Side-chain replacements in a minibinder against the Nudix hydrolase DR_1025

The target is the Nudix hydrolase DR_1025 from Deinococcus radiodurans.

Target sequence: MEHDERTHVPVELRAAGVVLLNERGDILLVQEKGIPGHPEKAGLWHIPSGAVEDGENPQDAAVREACEETGLRVRPVKFLGAYLGRFPDGVLILRHVWLAEPEPGQTLAPAFTDEIAEASFVSREDFAQLYAAGQIRMYQTKLFYADALREKGFPALPV

Starting binder sequence: SFEMIKYEKPEQVVNFAKDLPSDKMIRRFIKLLEVYLKDESTDEKEIETKKAVRAAVKEIRKLLQ

Folding the sequences together gives this model.
């Protein structure tokens, strides 16, 4: 975490992730681990993403995190946007999002971590159902997915 | 809580800075944006986003005067 030179306190987080679409326009999502002892309360879904390391370019971080979380090597196609958040404790986070495509000839192979329970390609229709049920961690994921569908010429998300 | 900001429009970035609770936080925000601006960019949309962010940093610095 980067520190302010004068105060020596952590000041900001940088994160990067991908909206990865397959040939049908399904989006790659990862699922957080659920609540222990309650398998019916599965964790929230989000795009593959994680912290940008010191000295790392955010696009490279997005590619690295996709591979680490899902086993897929991906090729960035287009920058979708950069977003800023503020946590209640004052920590700032800058998120970078890239539209990406999978390299050919690969099989999804999630690398289990303390944070990730599953990875899956989710259809437009299933995404809309997950979103309506509050199962997508951040509403911005819907905005990014909509932009990616439009960029790639797929049908829009159901309303 | 999270607040979404698109960096394509400098006024949105400036408005985010105006809502920060202190000059210390504004300086931290400027530093974060300057790190972002130093990253290499080849994507046309990202380059345009950085132009908007660069313009916003100039305006945000005025908040500290």
């Amino acid at each position: 975490m980067e520190h302010d030179e004068r105060t020596h306190v952590p000041v900001e987080l940088r994160a990067a992730g991908v909206v990865l679409l397959n040939e049908r326009g399904d989006i790659l999502l990862v699922q957080e681990k659920g609540i222990p002892g309650h398998p019916e309360k599965a964790g929230l879904w989000h795009i593959p993403s994680g912290a940008v390391e010191d000295g790392e370019n955010p696009q490279d971080a997005a590619v690295r995190e996709a591979c680490e979380e899902t086993g897929l090597r991906v090729r960035p196609v287009k920058f979708l946007g950069a977003y800023l958040g503020r946590f209640p404790d004052g920590v700032l986070i800058l998120r970078h999002v890239w539209l990406a495509e999978p390299e050919p000839g690969q099989t999804l192979a999630p690398a289990f971590t303390d944070e990730i329970a599953e990875a899956s390609f989710v259809s437009r229709e299933d995404f809309a159902q997950l979103y309506a049920a509050g199962q997508i961690r951040m509403y911005q994921t819907k905005l990014f997915y909509a932009d990616a569908l439009r960029e790639k010429g797929f049908p829009a998300l159901p309303v | 809580s999270f607040e979404m900001i698109k960096y394509e429009k400098p006024e949105q970035v400036v408005n985010f800075a105006k809502d920060l609770p202190s000059d210390k936080m504004i300086r931290r925000f400027i530093k974060l944006l300057e790190v972002y601006l130093k990253d290499e960019s080849t994507d046309e949309k990202e380059i345009e986003t950085k132009k908007a962010v660069r313009a916003a940093v100039k305006e945000i610095r005025k908040l500290l005067q």

All structures and binding effects described here are computed, not measured.

Round 1. What happens when the starting binder takes two replacements, phenylalanine 2 to leucine and isoleucine 5 to tryptophan?

Prediction: The pair is deleterious, and the starting design remains the incumbent, the best so far. Binder Phe2 originally rests against target Gly85, Phe87, Ile93, Arg95 and Met138, and binder Ile5 against target Leu84. The variant cannot be placed reliably on the target. Lost aromatic surface or crowding by tryptophan could be responsible.

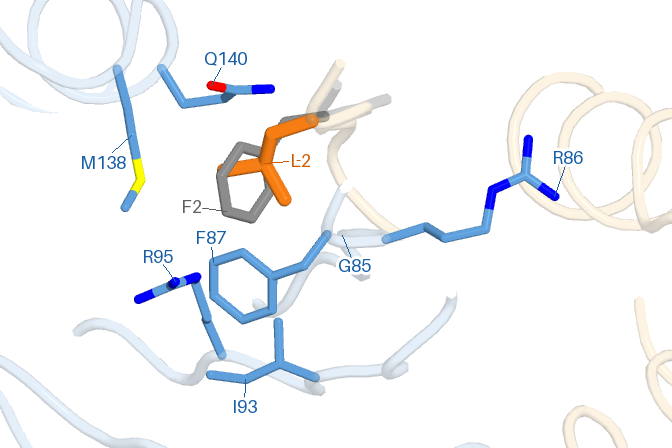
Phenylalanine 2 to leucine, with the old side chain in gray, the new one in orange and target residues, including Phe87, Ile93 and Met138, in blue. In every panel, a dashed line is a polar contact in that particular model; the text follows the consensus of the predictions, so the two can differ.

Round 2. How does the binder fare with glutamate 3 to histidine and phenylalanine 29 to leucine?

Prediction: Together they are strongly beneficial and give a new incumbent. On the binder's strand, His3 only grazes target Leu84 and Gly85, as glutamate does, and also brushes Arg86. In the second helix, binder Leu29 keeps phenylalanine's contact with target Leu84 but loses Leu92. These small shifts do not explain so large a gain, and neither replacement can be credited alone.

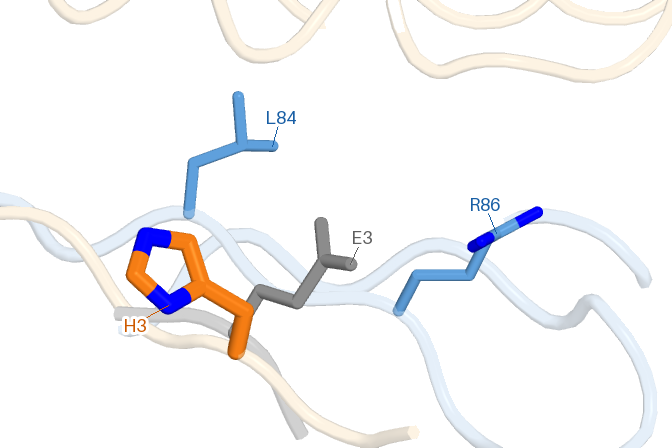
Glutamate 3 to histidine, beside target Leu84 and Arg86.

Round 3. What follows from aspartate 19 to tyrosine together with arginine 28 to valine?

Prediction: The effect is strongly deleterious. In the incumbent, Asp19 of the first helix hardly reaches target Arg86, while Arg28 of the second helix forms a salt bridge with target Glu2 and leans on Val11. No dependable binding arrangement emerges for the variant. Valine lacks arginine's reach and charge, a plausible cost, though tyrosine may contribute.

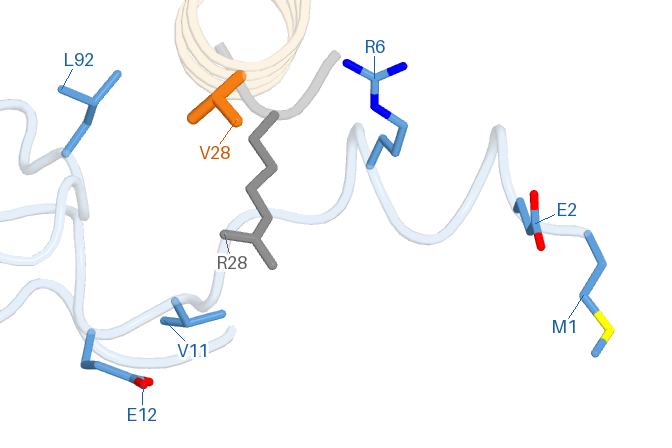
Arginine 28 to valine, with target Glu2, Val11 and Glu12 among the neighbors.

Round 4. What does glutamate 46 to leucine do in the binder's third helix?

Prediction: It is strongly deleterious, so glutamate stays. Binder Glu46 lies against target Phe79 and Trp98, whereas leucine touches only Phe79. Binder Asp43 also loses its contact with target Trp98. Leucine might seem a natural partner for aromatic rings, but poorer coverage of the tryptophan may outweigh its hydrophobicity.

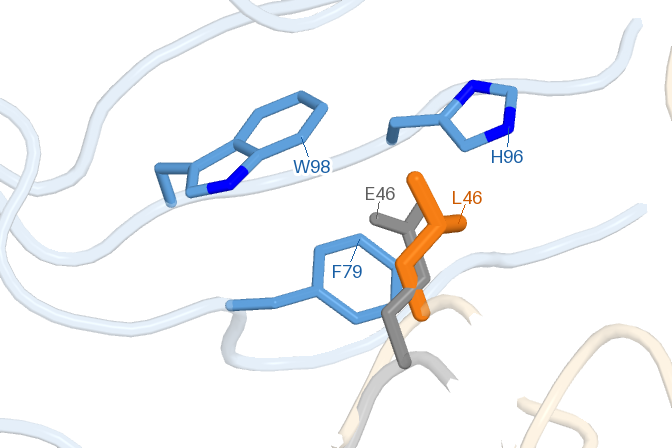
Glutamate 46 to leucine, near target Phe79, His96 and Trp98.

Round 5. How does a charge reversal in the same helix, lysine 45 to glutamate, turn out?

Prediction: The reversal is neutral, and the incumbent stands. Binder Lys45 contacts target Phe79 and hydrogen-bonds to the backbone of Leu80. Glutamate keeps the ring contact and loses the bond, which suggests that neither the bond nor the positive charge is essential.

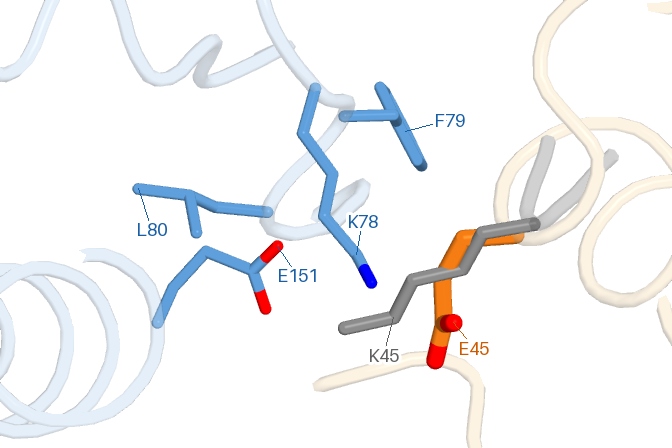
Lysine 45 to glutamate, with target Lys78, Phe79, Leu80 and Glu151.

Round 6. What is the effect of leucine 32 to valine in the second helix?

Prediction: This replacement is deleterious and is dropped. Binder Leu32 sits against target Arg14 and Leu94. Valine keeps Leu94 but touches target Glu12 in place of Arg14. Being shorter and less suited to a helix, it probably fills this spot on the target's strands less well.

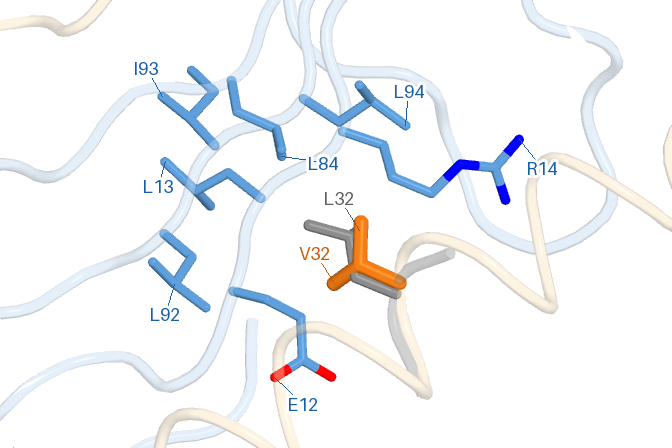
Leucine 32 to valine, facing target Glu12, Arg14 and Leu94.

Round 7. What about leucine 32 to lysine combined with glutamate 46 to leucine?

Prediction: The combination is strongly deleterious. The incumbent's Leu32 meets target Arg14 and Leu94, and its Glu46 meets target Phe79 and Trp98, but the variant's placement is too uncertain to assign contacts. Lysine could be repelled by target Arg14. However, the replacement at binder position 46 is already very costly alone, so lysine's share is unknown.

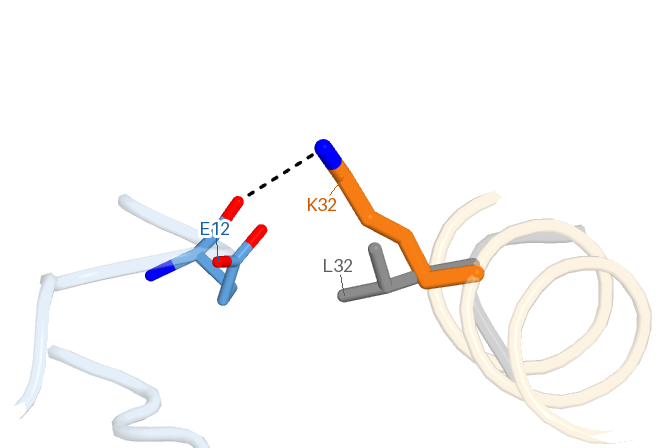
Leucine 32 to lysine near target Glu12, with the old binder laid onto the new pose.

Round 8. How does the second helix respond to tyrosine 36 to threonine?

Prediction: The replacement is strongly beneficial and joins the incumbent. Binder Tyr36 lies against target Ala82, Leu94 and His96. Threonine gives up Ala82, keeps Leu94 and hydrogen-bonds to His96. A compact side chain with both a methyl and a hydroxyl may fit this partly polar patch better than a bulky ring. Elsewhere, binder Lys6 gains contact with target Phe144, and the backbone of binder Glu40 bonds to target Asn57.

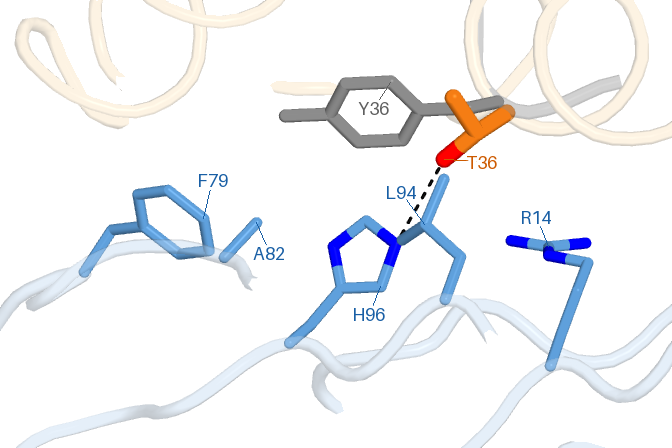
Tyrosine 36 to threonine, among target Arg14, Ala82, Leu94 and His96.

Round 9. What comes of glutamate 46 to tyrosine?

Prediction: Tyrosine is deleterious here and is not kept. It preserves glutamate's contacts with target Phe79 and Trp98 and adds His96. Meanwhile binder Thr36 loses both its hydrogen bond to target His96 and its contact with Leu94. The ring seems to gain its extra contact at another binder residue's expense.

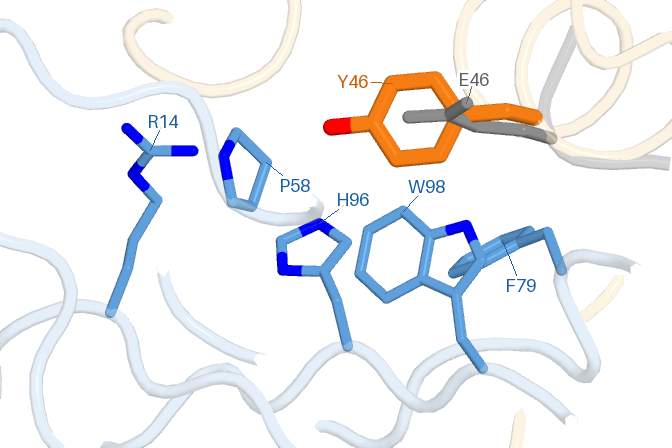
Glutamate 46 to tyrosine, beside target Phe79, His96 and Trp98.

Round 10. How do lysine 6 to glutamine and arginine 28 to phenylalanine act together?

Prediction: They are strongly deleterious, leaving the incumbent in place. On the binder's strand, Lys6 touches target Phe144 and forms a salt bridge with Asp147, while binder Arg28 rests on target Val11 and Glu12. The variant yields no trustworthy model of the complex. Removing positive charges near acidic target residues may be the cause, though the two effects cannot be separated.

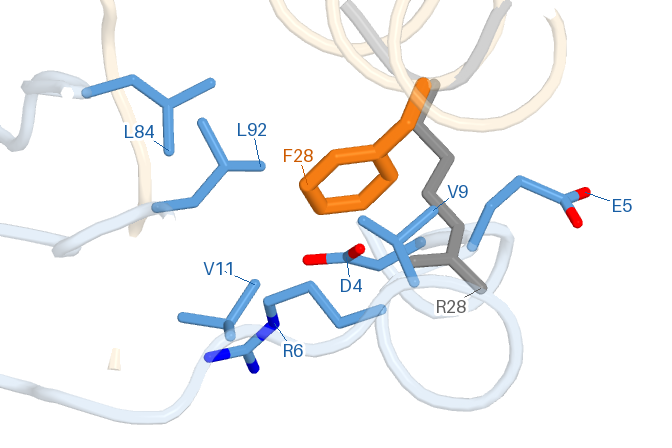
Arginine 28 to phenylalanine near target Arg6, Val9 and Val11, with the old binder laid onto the new pose.

Round 11. What does serine 1 to tyrosine do at the binder's tip?

Prediction: The outcome is deleterious, so serine remains. Serine only skims target Pro88, and tyrosine does no more than skim Arg86, Phe87 and Pro88. Nearby contacts come and go, with binder Lys6 losing target Phe144 and binder Tyr7 losing target Tyr83. The ring may shift the strand without finding a seat of its own.

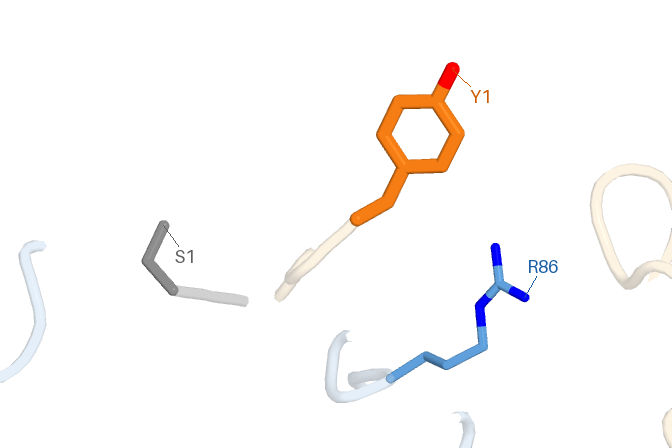
Serine 1 to tyrosine near target Arg86, with the old binder laid onto the new pose.

Round 12. What results from tyrosine 7 to isoleucine, just past the binder's strand?

Prediction: Isoleucine is beneficial and is carried forward. Like tyrosine, it makes a backbone-to-backbone hydrogen bond with target Ala82 and nestles against Ala82 and Leu84, although contact with target Tyr83 goes. Binder Lys6 gains a hydrogen bond to the backbone of target Leu80. A smaller, branched side chain may sit more comfortably on this aliphatic patch.

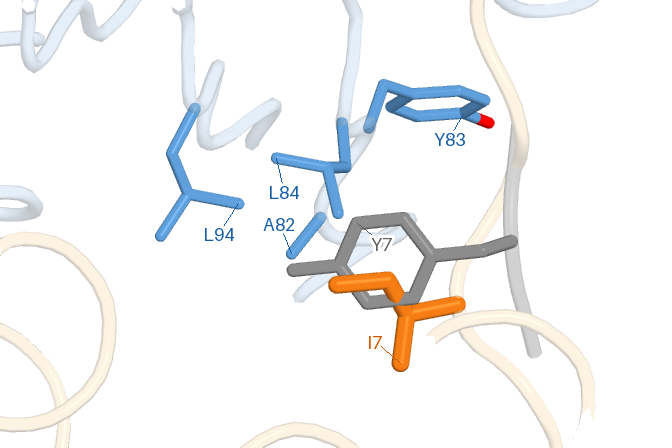
Tyrosine 7 to isoleucine, with target Ala82, Tyr83, Leu84 and Leu94.

Round 13. How does methionine 4 to isoleucine play out within the strand?

Prediction: It is neutral, and methionine is retained. Binder Met4 touches target Tyr83, Leu84, Ile93 and Gln140. Isoleucine keeps Gln140 and trades the others for target Gly85 and Tyr139. The site apparently accepts either hydrophobic shape.

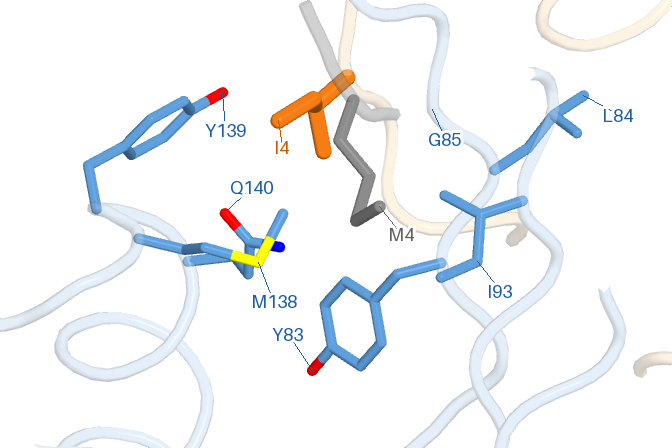
Methionine 4 to isoleucine, among target Tyr83, Gly85, Ile93, Tyr139 and Gln140.

Round 14. What happens with proline 21 to phenylalanine, in the loop after the first helix?

Prediction: The exchange is neutral, and the incumbent is unchanged. Both side chains make only glancing contact with target Arg86. This position seems too peripheral for the added aromatic surface to count.

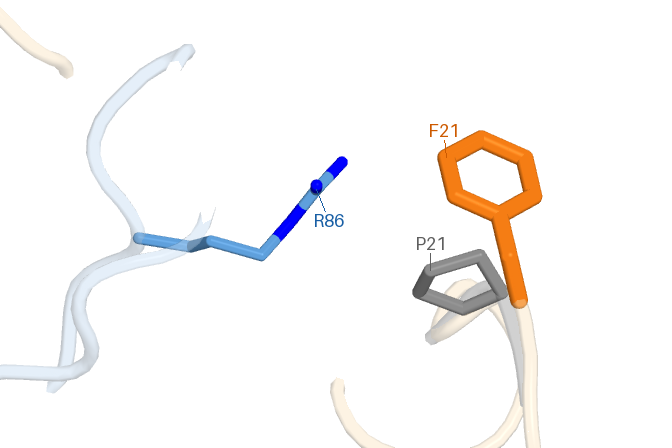
Proline 21 to phenylalanine, near target Arg86.

Round 15. Where does aspartate 39 to threonine, in the loop after the second helix, lead?

Prediction: The result is neutral, so aspartate stays. Binder Asp39 forms a salt bridge with target Arg14 and touches Pro58, whereas threonine rests against target Asn57. The salt bridge may be worth little overall, as is common when water competes for the charges, or other contacts may compensate.

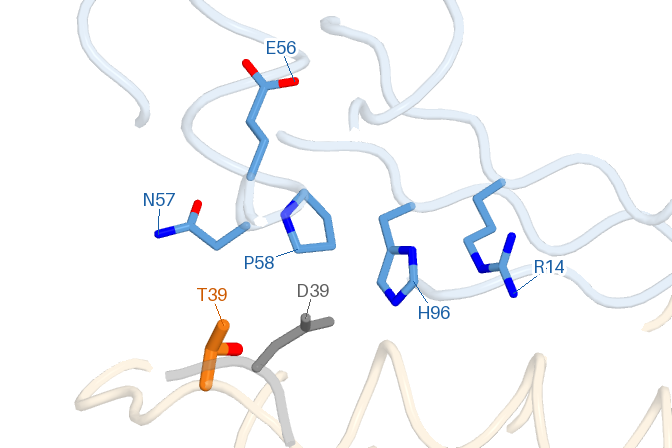
Aspartate 39 to threonine, beside target Arg14, Asn57 and Pro58.

Round 16. What does aspartate 19 to glutamine do in the first helix?

Prediction: Glutamine is neutral and is not adopted. Like aspartate, it scarcely reaches target Arg86. The negative charge therefore appears dispensable, although this does not show whether the bulkier tyrosine of round 3 is tolerated.

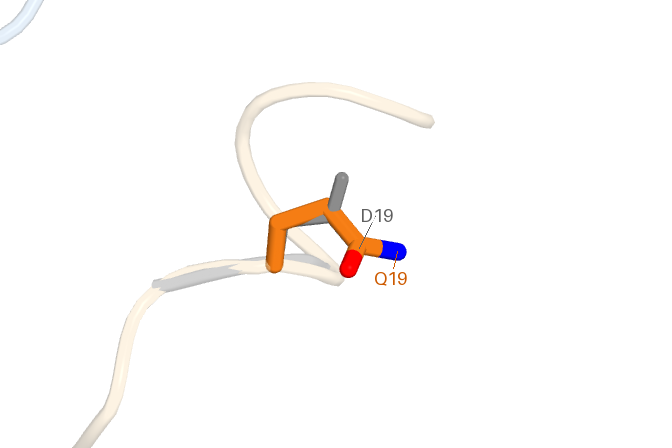
Aspartate 19 to glutamine, with no target residue close enough to be drawn.

Round 17. How does threonine 36 to alanine compare with the incumbent?

Prediction: The replacement is neutral, and threonine remains. In this incumbent, Thr36 hydrogen-bonds to target Arg14 and contacts Leu94, while alanine only brushes target Arg14, Leu94 and His96. Since alanine does about as well without a hydroxyl, the gain in round 8 probably owes more to removing tyrosine's bulk than to adding a hydrogen bond.

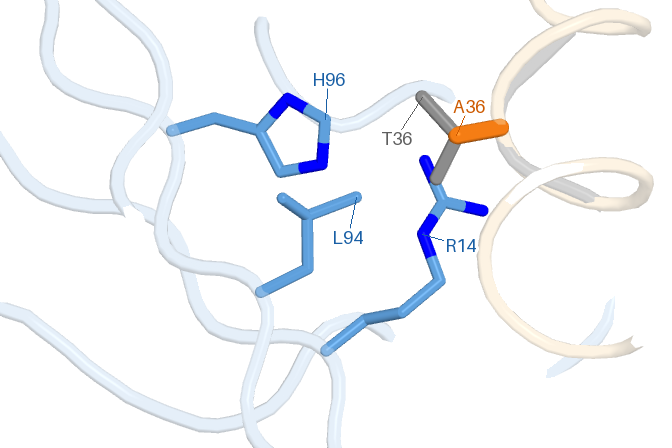
Threonine 36 to alanine, facing target Arg14, Leu94 and His96.

Round 18. What is the joint effect of methionine 4 to histidine and lysine 45 to isoleucine?

Prediction: The pair is deleterious and is set aside. Binder His4 keeps target Gln140 and hydrogen-bonds to Tyr139, but lacks methionine's contacts with target Tyr83, Leu84 and Ile93. Binder Ile45 keeps target Phe79 and adds Trp98, while losing lysine's contact and hydrogen bond with target Leu80. Reduced hydrophobic packing on the binder's strand or a poor helix former in its third helix could each be responsible.

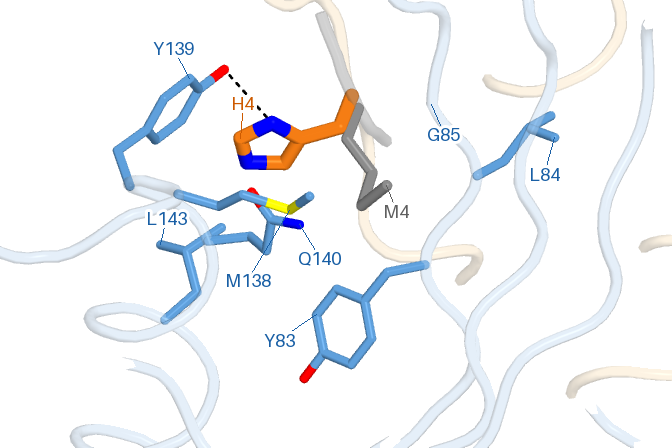
Methionine 4 to histidine, among target Tyr83, Leu84, Tyr139 and Gln140.

Round 19. What does leucine 29 to phenylalanine, a return to the starting residue, bring?

Prediction: The reversion is neutral, so leucine stays. Binder Leu29 touches target Leu84, and phenylalanine reaches Leu92 as well, while binder Phe2 loses target Gly85, Phe87 and Ile93. The result hints that binder His3 matters to the gain in round 2, but positions 7 and 36 have changed since then, so the comparison is indirect.

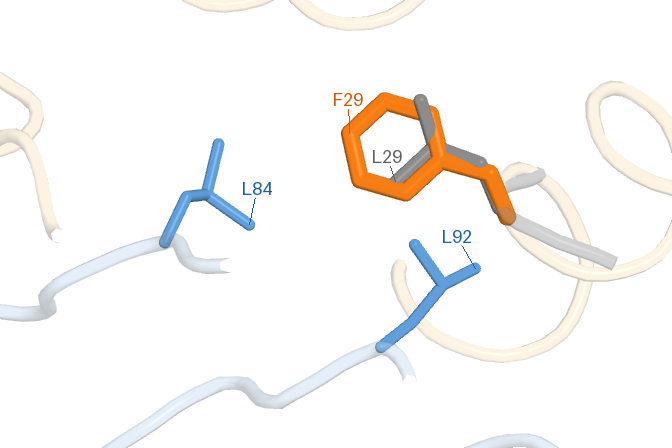
Leucine 29 to phenylalanine, beside target Leu84 and Leu92.

The best design overall is the incumbent from round 12. It carries glutamate 3 to histidine, tyrosine 7 to isoleucine, phenylalanine 29 to leucine and tyrosine 36 to threonine, a set that is predicted to be strongly beneficial relative to the start.

Final binder sequence: SFHMIKIEKPEQVVNFAKDLPSDKMIRRLIKLLEVTLKDESTDEKEIETKKAVRAAVKEIRKLLQ

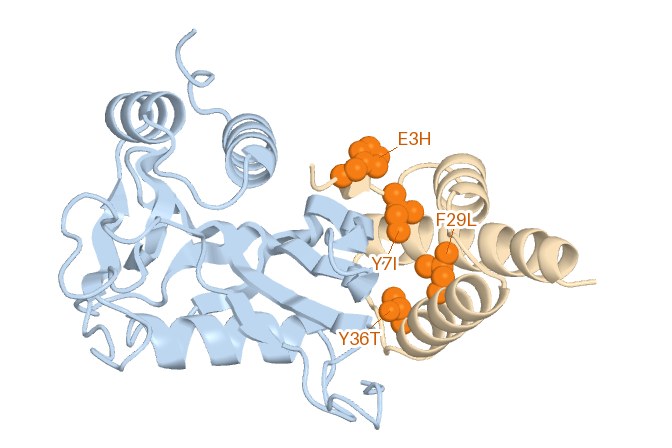
The whole final complex, with the target in pale blue, the binder in pale orange and the side chains that differ from the start as orange spheres.

The predictions favor a binder that pairs its backbone with the target's strand at Ala82 and Leu84 and covers the surrounding hydrophobic surface. Binder Ile5 and Ile7 make that pairing, with isoleucine preferred to tyrosine at position 7. Binder Phe2, Met4, Phe16, Met25, Leu29 and Leu32 supply further nonpolar packing. Position 4 accepts methionine or isoleucine and position 29 leucine or phenylalanine, while position 32 prefers leucine to valine. Histidine is worth keeping at position 3, though its own contribution is unresolved.

Near target Leu94 and His96, the models favor a small side chain at binder position 36, either threonine or alanine. Against target Phe79 and Trp98, they prefer glutamate at binder position 46 to leucine or tyrosine. Binder Lys6 and Arg28 are best left long and positively charged, although the evidence comes only from paired replacements. Binder positions 19, 21, 39 and 45 each tolerate the single replacement tried. The main thing to avoid is adding a large ring simply to gain surface: tyrosine is predicted to bind less well than a smaller residue at binder positions 1, 7, 36 and 46.